Minibinder design against a Burkholderiales phage tail protein

The binder covers a surface of strands and neighbouring loops on a phage tail protein from Burkholderiales, where aromatic and aliphatic side chains lie among polar ones. The binder has 92 residues, and the target shown may be one domain of the full protein.

Target sequence: MQKEVFQADDNGLFLYQTLANELALTPGKFNIPFGAYEDAPPQPAQGQWPRRVGDAWTMVEDYRTTPLWVVESGAPYSIGTEHAGVDGNVSYPGWGPLPAWLTEVAPKPPASQPVAAA

Starting binder: STKFSDLSKKDKKIVLKAAKYLKKEYGLKVDKDKPFDVYAKPKSPVEYEIIADYPLSFDDEEVGTVRIVKIKGIYEVNVNFDDGGHIKFKVR

Structure prediction before any mutation:
């Protein structure tokens, strides 16, 4: 027999719905994988994703599919890349509160100006 | 499909490497002939695939399961013992 469970990753982020297998020696009991849970997470929302904290699902900010830029340089930021901060290297895992050195607002190109005629 | 014979050549290599490691380091036998059905309902922005899910035995007694998952191109081997213990490692 198998049972539906909800797998989280190493950071507690909901990863996928899957199946747990019944124990051979204890019928009615299931081998719940480490980091998997029997209660369903809330439905994901725009820019938010379920994260397991203790015995409950919570919602966290999720930028893993949102383009990001480094505020100081205007360069595109690839999730998890080291960034030279004031107190040493930092990085953003793509979830949780957006740090101040990142923005989801693309840098504006230089304003186009008419050539010649005023 | 979770049947060993149906796996890609690369996935078969990973399963065999994981099985060899588990036998050598823990004395655990992966029973590739008795695959569990795998199921995953994709809801995540992370790329993943459940490769296989097999019973594990020690001295011919079933003691848990091994699940091999490919996450962002990296294979993870997840052992979950029936008593609640677990082992996790990556294979390349």
């Amino acid at each position: 027999m198998q049972k539906e469970v909800f797998q989280a990753d190493d950071n507690g982020l909901f990863l996928y719905q899957t199946l747990a297998n019944e124990l051979a020696l204890t019928p009615g009991k299931f081998n719940i994988p480490f980091g998997a849970y029997e209660d369903a997470p809330p439905q994901p929302a725009q820019g938010q994703w379920p994260r397991r904290v203790g015995d409950a699902w919570t919602m966290v900010e999720d930028y893993r599919t949102t383009p990001l830029w480094v505020v100081e340089s205007g360069a595109p930021y690839s999730i998890g890349t080291e960034h030279a901060g004031v107190d040493g290297n930092v990085s953003y895992p793509g979830w949780g509160p957006l740090p101040a050195w990142l923005t989801e607002v693309a840098p504006k190109p230089p304003a186009s100006q008419p050539v010649a005629a005023a | 499909s979770t049947k060993f014979s149906d796996l890609s050549k690369k996935d078969k290599k990973i399963v065999l490497k994981a099985a060899k490691y588990l036998k050598k380091e823990y004395g655990l036998k992966v029973d590739k002939d008795k695959p569990f059905d795998v199921y995953a309902k994709p809801k995540s922005p992370v790329e993943y695939e459940i490769i296989a899910d097999y019973p594990l035995s020690f001295d011919d007694e079933e003691v848990g399961t091994v699940r091999i998952v490919k996450i962002k191109g990296i294979y993870e081997v997840n052992v979950n013992f029936d008593d609640g213990g677990h082992i996790k490692f990556k294979v390349r």

All structures and binding changes here are computed predictions, not measurements. Each trial alters the parent sequence, the best design so far, and several changes come together, so individual causes can only be inferred. Residues belong to the binder unless marked as the target's.

1. F36M, F81H and K88I are predicted to impair binding severely, and the parent sequence stays. In the parent, strand residue K88 forms a salt bridge with target D10, which isoleucine cannot make. F36 has no steady contact and F81 only grazes target N31. The variant cannot be placed reliably, so its contacts are unknown.

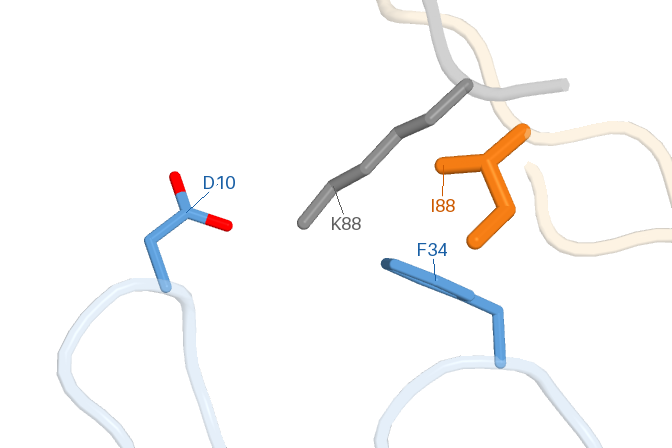
K88I near target D10 and F34, with the old side chain gray, the new one orange and target residues blue. In every panel, a dashed line is a polar contact in that particular model; some don't hold up in repeat predictions, and the text doesn't count them.

2. With D37Q, P45Y and D82M, the design is a far poorer predicted binder and is dropped. Its placement is uncertain. Loop residue D82 normally lies against target L23 and hydrogen-bonds to target N31, a bond methionine is ill suited to keep. Tyrosine may also crowd the spot where P45 meets target W49 and R64.

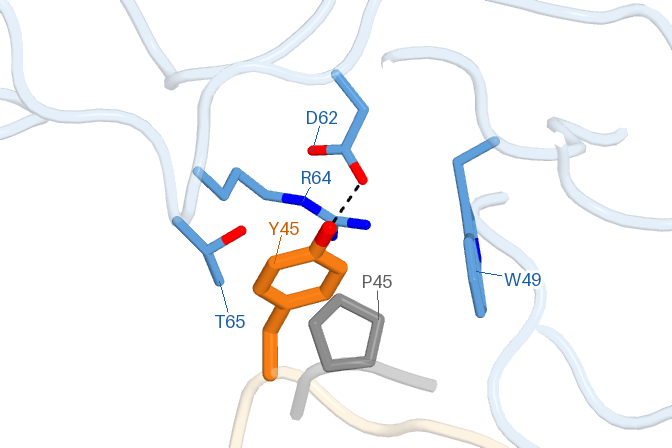
P45Y near target W49, D62, R64 and T65.

3. F81Y, H86Y and K88R give a much poorer predicted binder, with no dependable bound structure, and are discarded. Arginine keeps the charge that pairs with target D10, and tyrosine could in principle rest on target F34 as H86 does. All three side chains grow, so fit may be the problem.

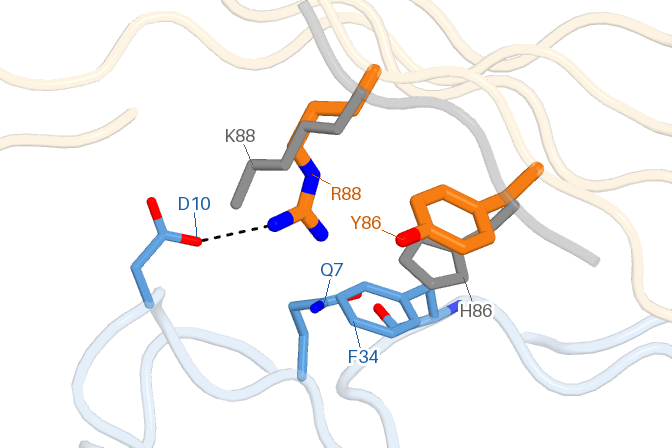
K88R and H86Y near target Q7, D10 and F34.

4. Y39Q, A40W and P45D are predicted to impair binding, so the parent stands. Q39 loses tyrosine's backbone hydrogen bond to target T18 and most of its packing. W40 meets target Q17 instead of Y16, while D45 keeps only target W49. K41 also loses its backbone bond to target Q17, suggesting that the loop has slipped off this strand.

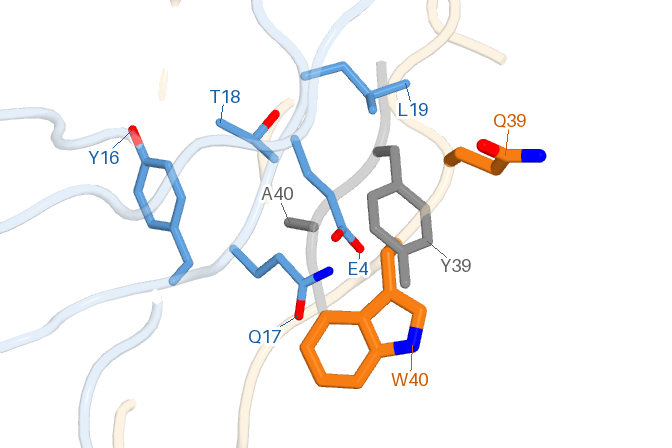
Y39Q and A40W near target Y16, Q17, T18 and L19.

5. F36E, Y48P, R67N and H86I yield a far poorer predicted binder and are not kept. In the parent, Y48 lies against target Y16, R67 hydrogen-bonds to target T18 and H86 covers target F34. Losing two rings and arginine's reach could weaken all three sites, but no trustworthy complex emerges to show it.

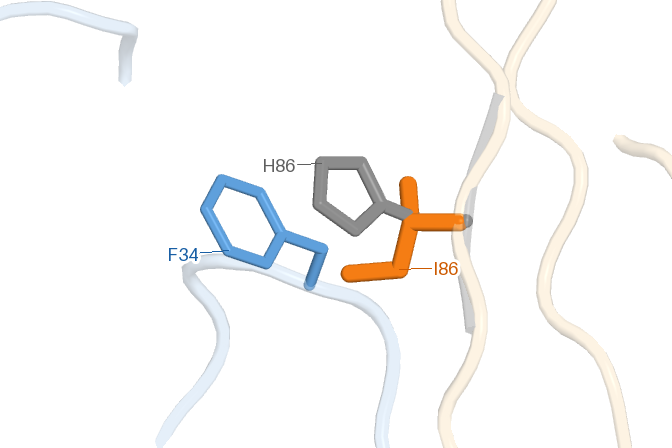
H86I near target F34, with the variant laid onto the earlier design's pose.

6. S44G, D53Q and H86F are predicted to impair binding and are set aside. Glycine gives up serine's contact with target L15 and only brushes target W49. Q53 just reaches target N21, and F86 still sits on target F34. These modest differences do not clearly explain the result.

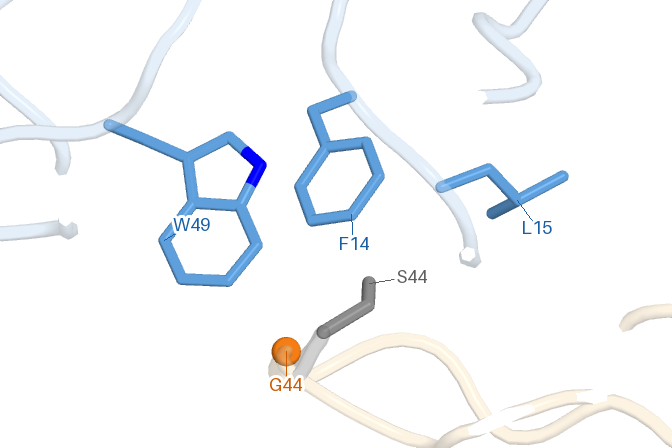
S44G near target F14, L15 and W49.

7. K43V, S44G and T65E are predicted to improve binding, and this becomes the parent sequence. Valine keeps lysine's contacts with target F14 and W49, offering these rings a compact, uncharged partner. On a binder strand, T65 hardly reaches target N31, whereas the longer E65 hydrogen-bonds to target N21 and N31, whose amides suit a carboxylate. D37 also gains a bond to target Q2. G44 again loses target L15 and appears in trial 6 too, so the other two changes are likelier sources of the gain.

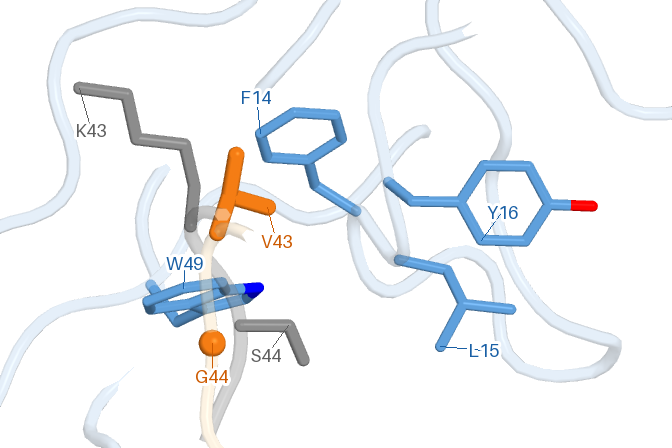
K43V and S44G near target F14, L15, Y16 and W49.

8. I50T, D53E and R67Q make a poorer predicted binder, leaving the parent in place. R67 now hydrogen-bonds to target T18 and the backbone of target L19, and the shorter glutamine makes neither bond. E53 loses aspartate's bond to target N21, and T50 loses a faint contact with target T18. The missing hydrogen bonds plausibly account for the decline.

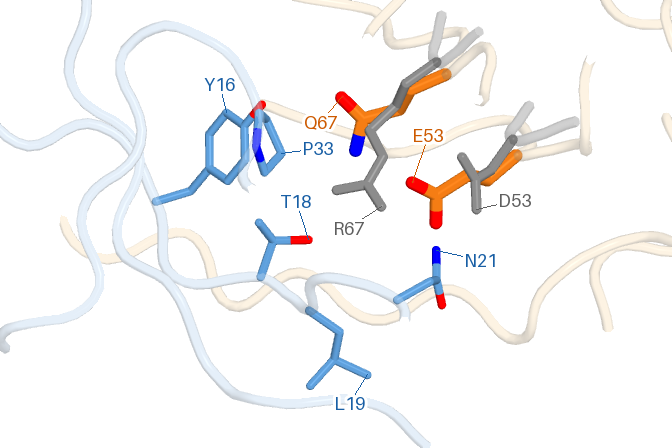
R67Q and D53E near target Y16, T18, L19, N21 and P33.

9. V38S, P42N, E47K and D53Q give a better predicted binder, and all are carried forward as the new parent. S38 gives up packing on target L19, Q53 loses the bond to target N21, N42 grazes target Y16, and K47 has no steady partner. Elsewhere, F36 and E65 settle against target N21, although E65 loses its bond to target N31. D37 now binds target Q2 through a backbone bond, and R67 shifts from target T18 to Q7 and P33. The gain may come from this rearrangement, since the changed residues' own contacts do not explain it.

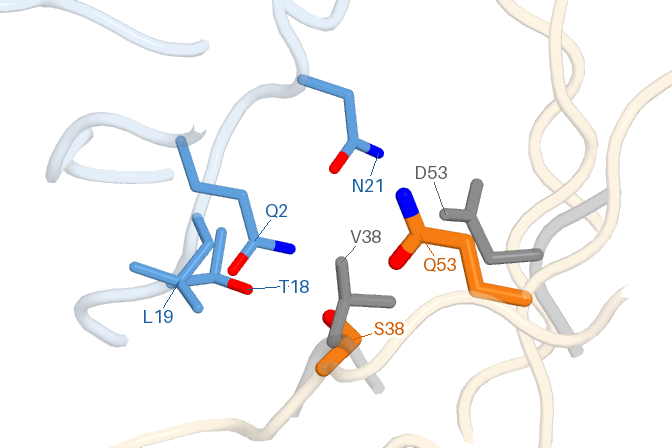
V38S and D53Q near target Q2, T18, L19 and N21.

10. V43K, F58L and H86S are predicted to impair binding, and the parent is retained. The restored lysine fails to hold target F14 and W49, which supports valine here without isolating its effect. S86 still touches target F34, and position 58 has no steady contact either way. R67 also leaves target Q7 and P33.

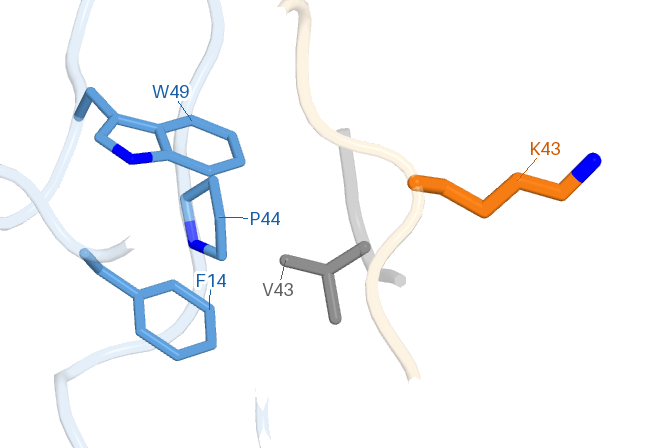
V43K near target F14, P44 and W49.

11. K3E, D59E and D82N produce a poorer predicted binder and are not adopted. Positions 3 and 59 make no steady target contact, and N82 keeps aspartate's contacts with target L23 and N31. The cause is unclear, though the bond from R67 to target Q7 disappears, as does K41's packing on target Q17.

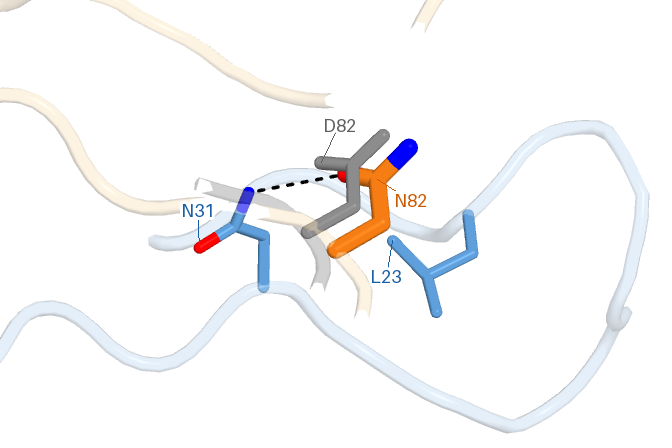
D82N near target L23 and N31.

12. D37K, E65I and R67F are predicted to impair binding greatly and are rejected. K37 preserves the backbone bond to target Q2. I65 still lies against target N21 and N31 but cannot bond to their amides, and F67 trades target Q7 and P33 for packing on target Y16. Hydrophobic contact seems a poor substitute for these polar links.

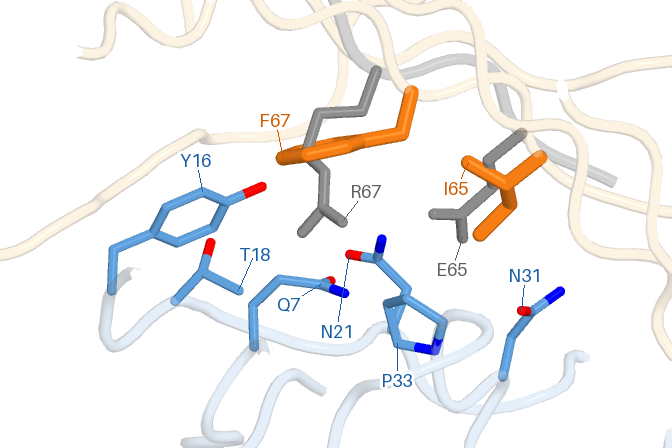
R67F and E65I near target Q7, Y16, N21, N31 and P33.

13. I50T, E65V, V69E and N80M leave a much poorer predicted binder, whose position is unresolved, and are dropped. In the parent, strand residue N80 rests on target P33, makes a backbone bond to target N31 and bonds to the backbone of target F34. Methionine lacks its amide, and valine lacks E65's carboxylate, so both may remove polar anchors. I50 and V69 lie only at the fringe.

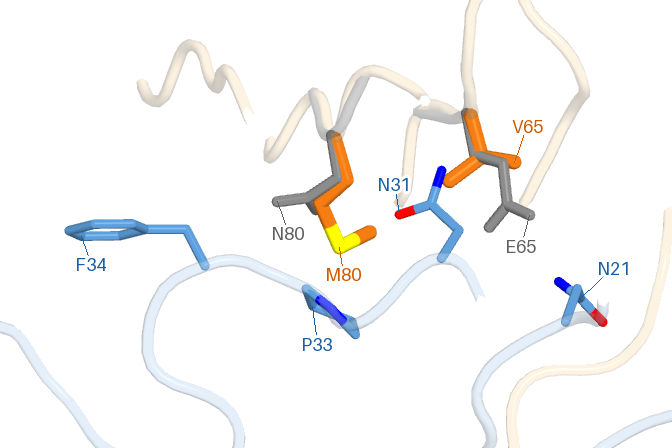
N80M and E65V near target N21, N31, P33 and F34, with the variant laid onto the earlier design's pose.

14. F36L, Y39F and F81L are predicted to impair binding, so the parent remains. F39 keeps the backbone bond to target T18 and the packing on target L19, so the hydroxyl seems unnecessary for those contacts. L36 barely reaches target N21, and R67 swings from target Q7 and P33 back to T18 and L19. Either may contribute, while position 81 stays marginal.

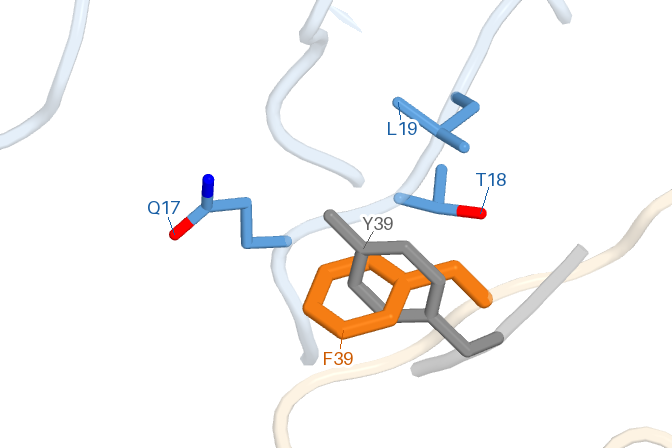
Y39F near target Q17, T18 and L19.

15. With D37Y, Y39R and F81V, the design is a far poorer predicted binder and goes no further. The backbone bonds to target Q2 and T18 survive, but R39 no longer packs on target L19, a leucine that probably prefers a ring to a charged neighbour. V81 loses its faint contact, and Y48 leaves target L15.

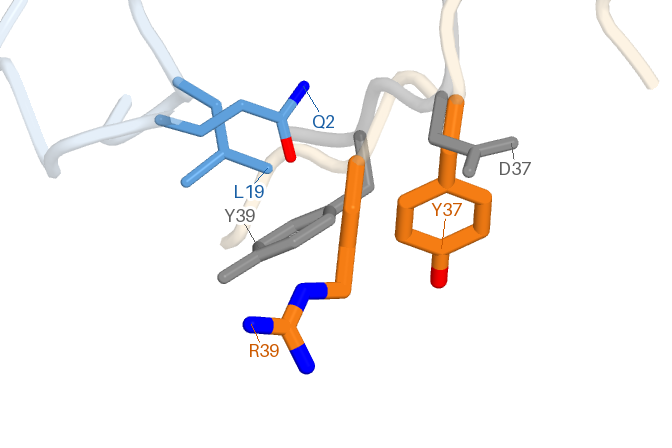
Y39R and D37Y near target Q2 and L19.

16. D37S, Q53T and E65P are predicted to impair binding sharply and are discarded. S37 loses the backbone bond to target Q2, and T53 has no steady contact. P65 only skims target N21 and N31. Proline removes the carboxylate and, lacking a backbone NH, may also distort the binder's strand.

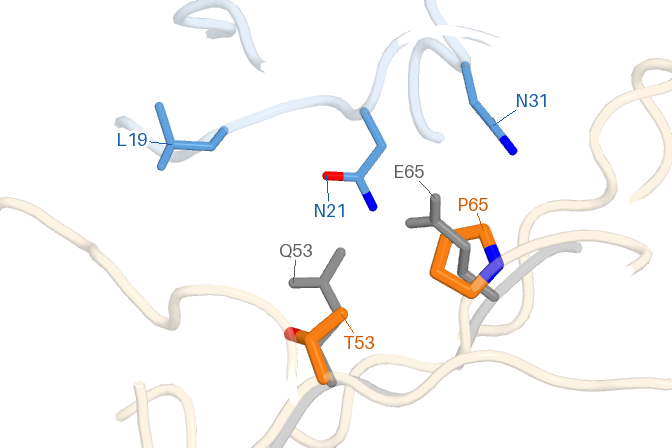
E65P and Q53T near target L19, N21 and N31.

17. K41Q, N80E and H86Q give a much poorer predicted binder and are not kept. No reliable complex is obtained. Unlike asparagine, E80 has no side-chain donor to offer the backbone of target F34, and Q86 removes the ring beside that same residue. Q41 could in principle keep its backbone bond to target Q17.

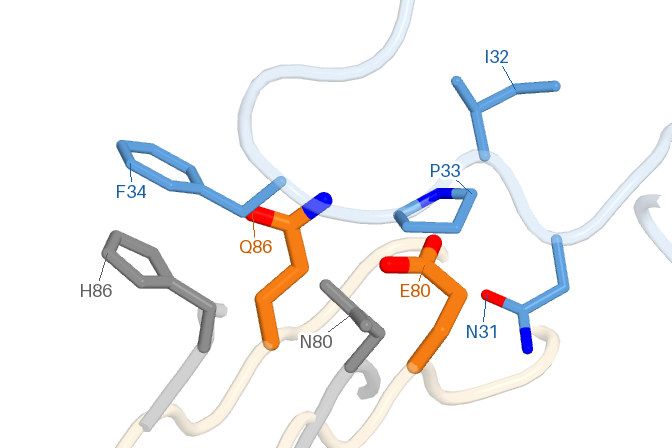
N80E and H86Q near target N31, I32, P33 and F34.

18. F36I, V43L, E65I and D82G are predicted to impair binding, and the parent stays. I36 scarcely meets target N21, and I65 again loses the bond to it. L43 holds target F14 but not W49, while G82 gives up the bond to target N31 and most contact with target L23. New bonds from S38 and R67 to target T18 apparently do not compensate.

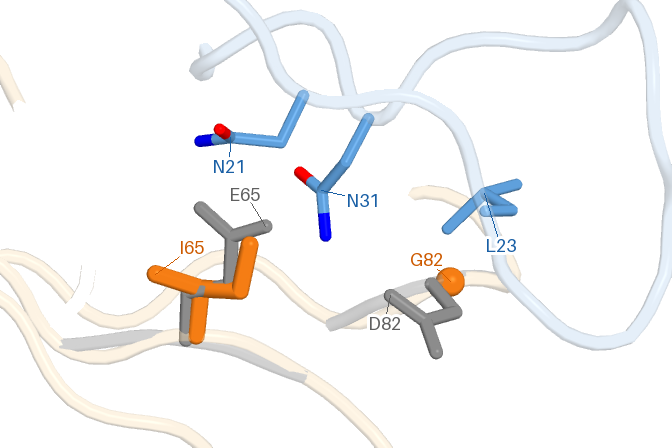
E65I and D82G near target N21, L23 and N31.

19. K41P, I50L and F81L make a far poorer predicted binder and are rejected. P41 loses the backbone-to-backbone bond with target Q17, consistent with proline's missing NH. L50 and L81 remain marginal, but V43 leaves target W49 and Y48 leaves target L15, suggesting disturbance along the loop.

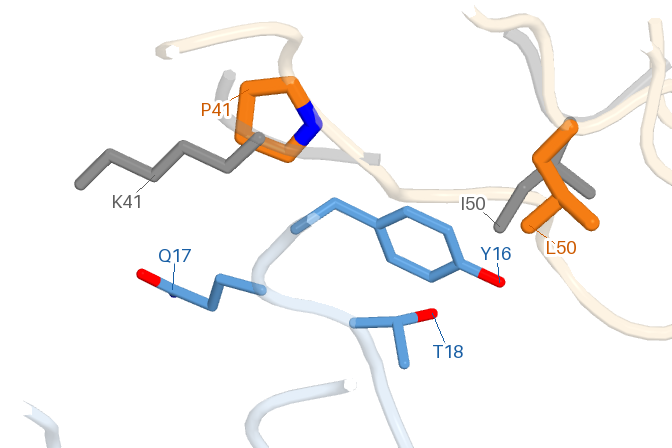
K41P and I50L near target Y16, Q17 and T18.

The best design is the one from trial 9, carrying V38S, P42N, K43V, S44G, E47K, D53Q and T65E. It is a far better predicted binder than the start, and its interface is modelled with confidence.

Final binder: STKFSDLSKKDKKIVLKAAKYLKKEYGLKVDKDKPFDSYAKNVGPVKYEIIAQYPLSFDDEEVGEVRIVKIKGIYEVNVNFDDGGHIKFKVR

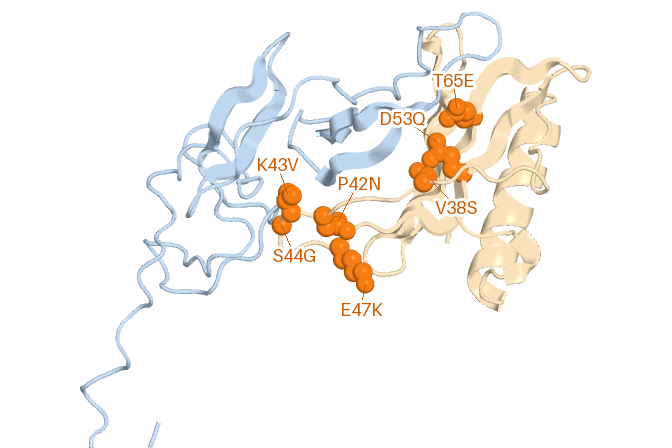
The final complex, with the target pale blue, the binder pale orange and side chains that differ from the start as orange spheres.

For this target, the predictions favor a binder loop that follows the target's L15 to L19 strand, with backbone bonds from Y39 and K41 and packing from A40 and Y48. They favor an aromatic residue at 39 beside target L19, phenylalanine at 36 against target N21, and compact valine at 43 against target F14 and W49.

Elsewhere they favor polar side chains of suitable reach: E65 for target N21, R67 for target Q7, N80 for the backbone of target F34, D82 for target N31 and K88 for target D10, with H86 resting on target F34. They disfavor proline at 41 or 65 and hydrophobic replacements for these polar anchors. Every variant that alters F81 also fares worse despite its minimal target contact, perhaps because it supports the binder's fold. Since no change is tested alone, these preferences remain inferences.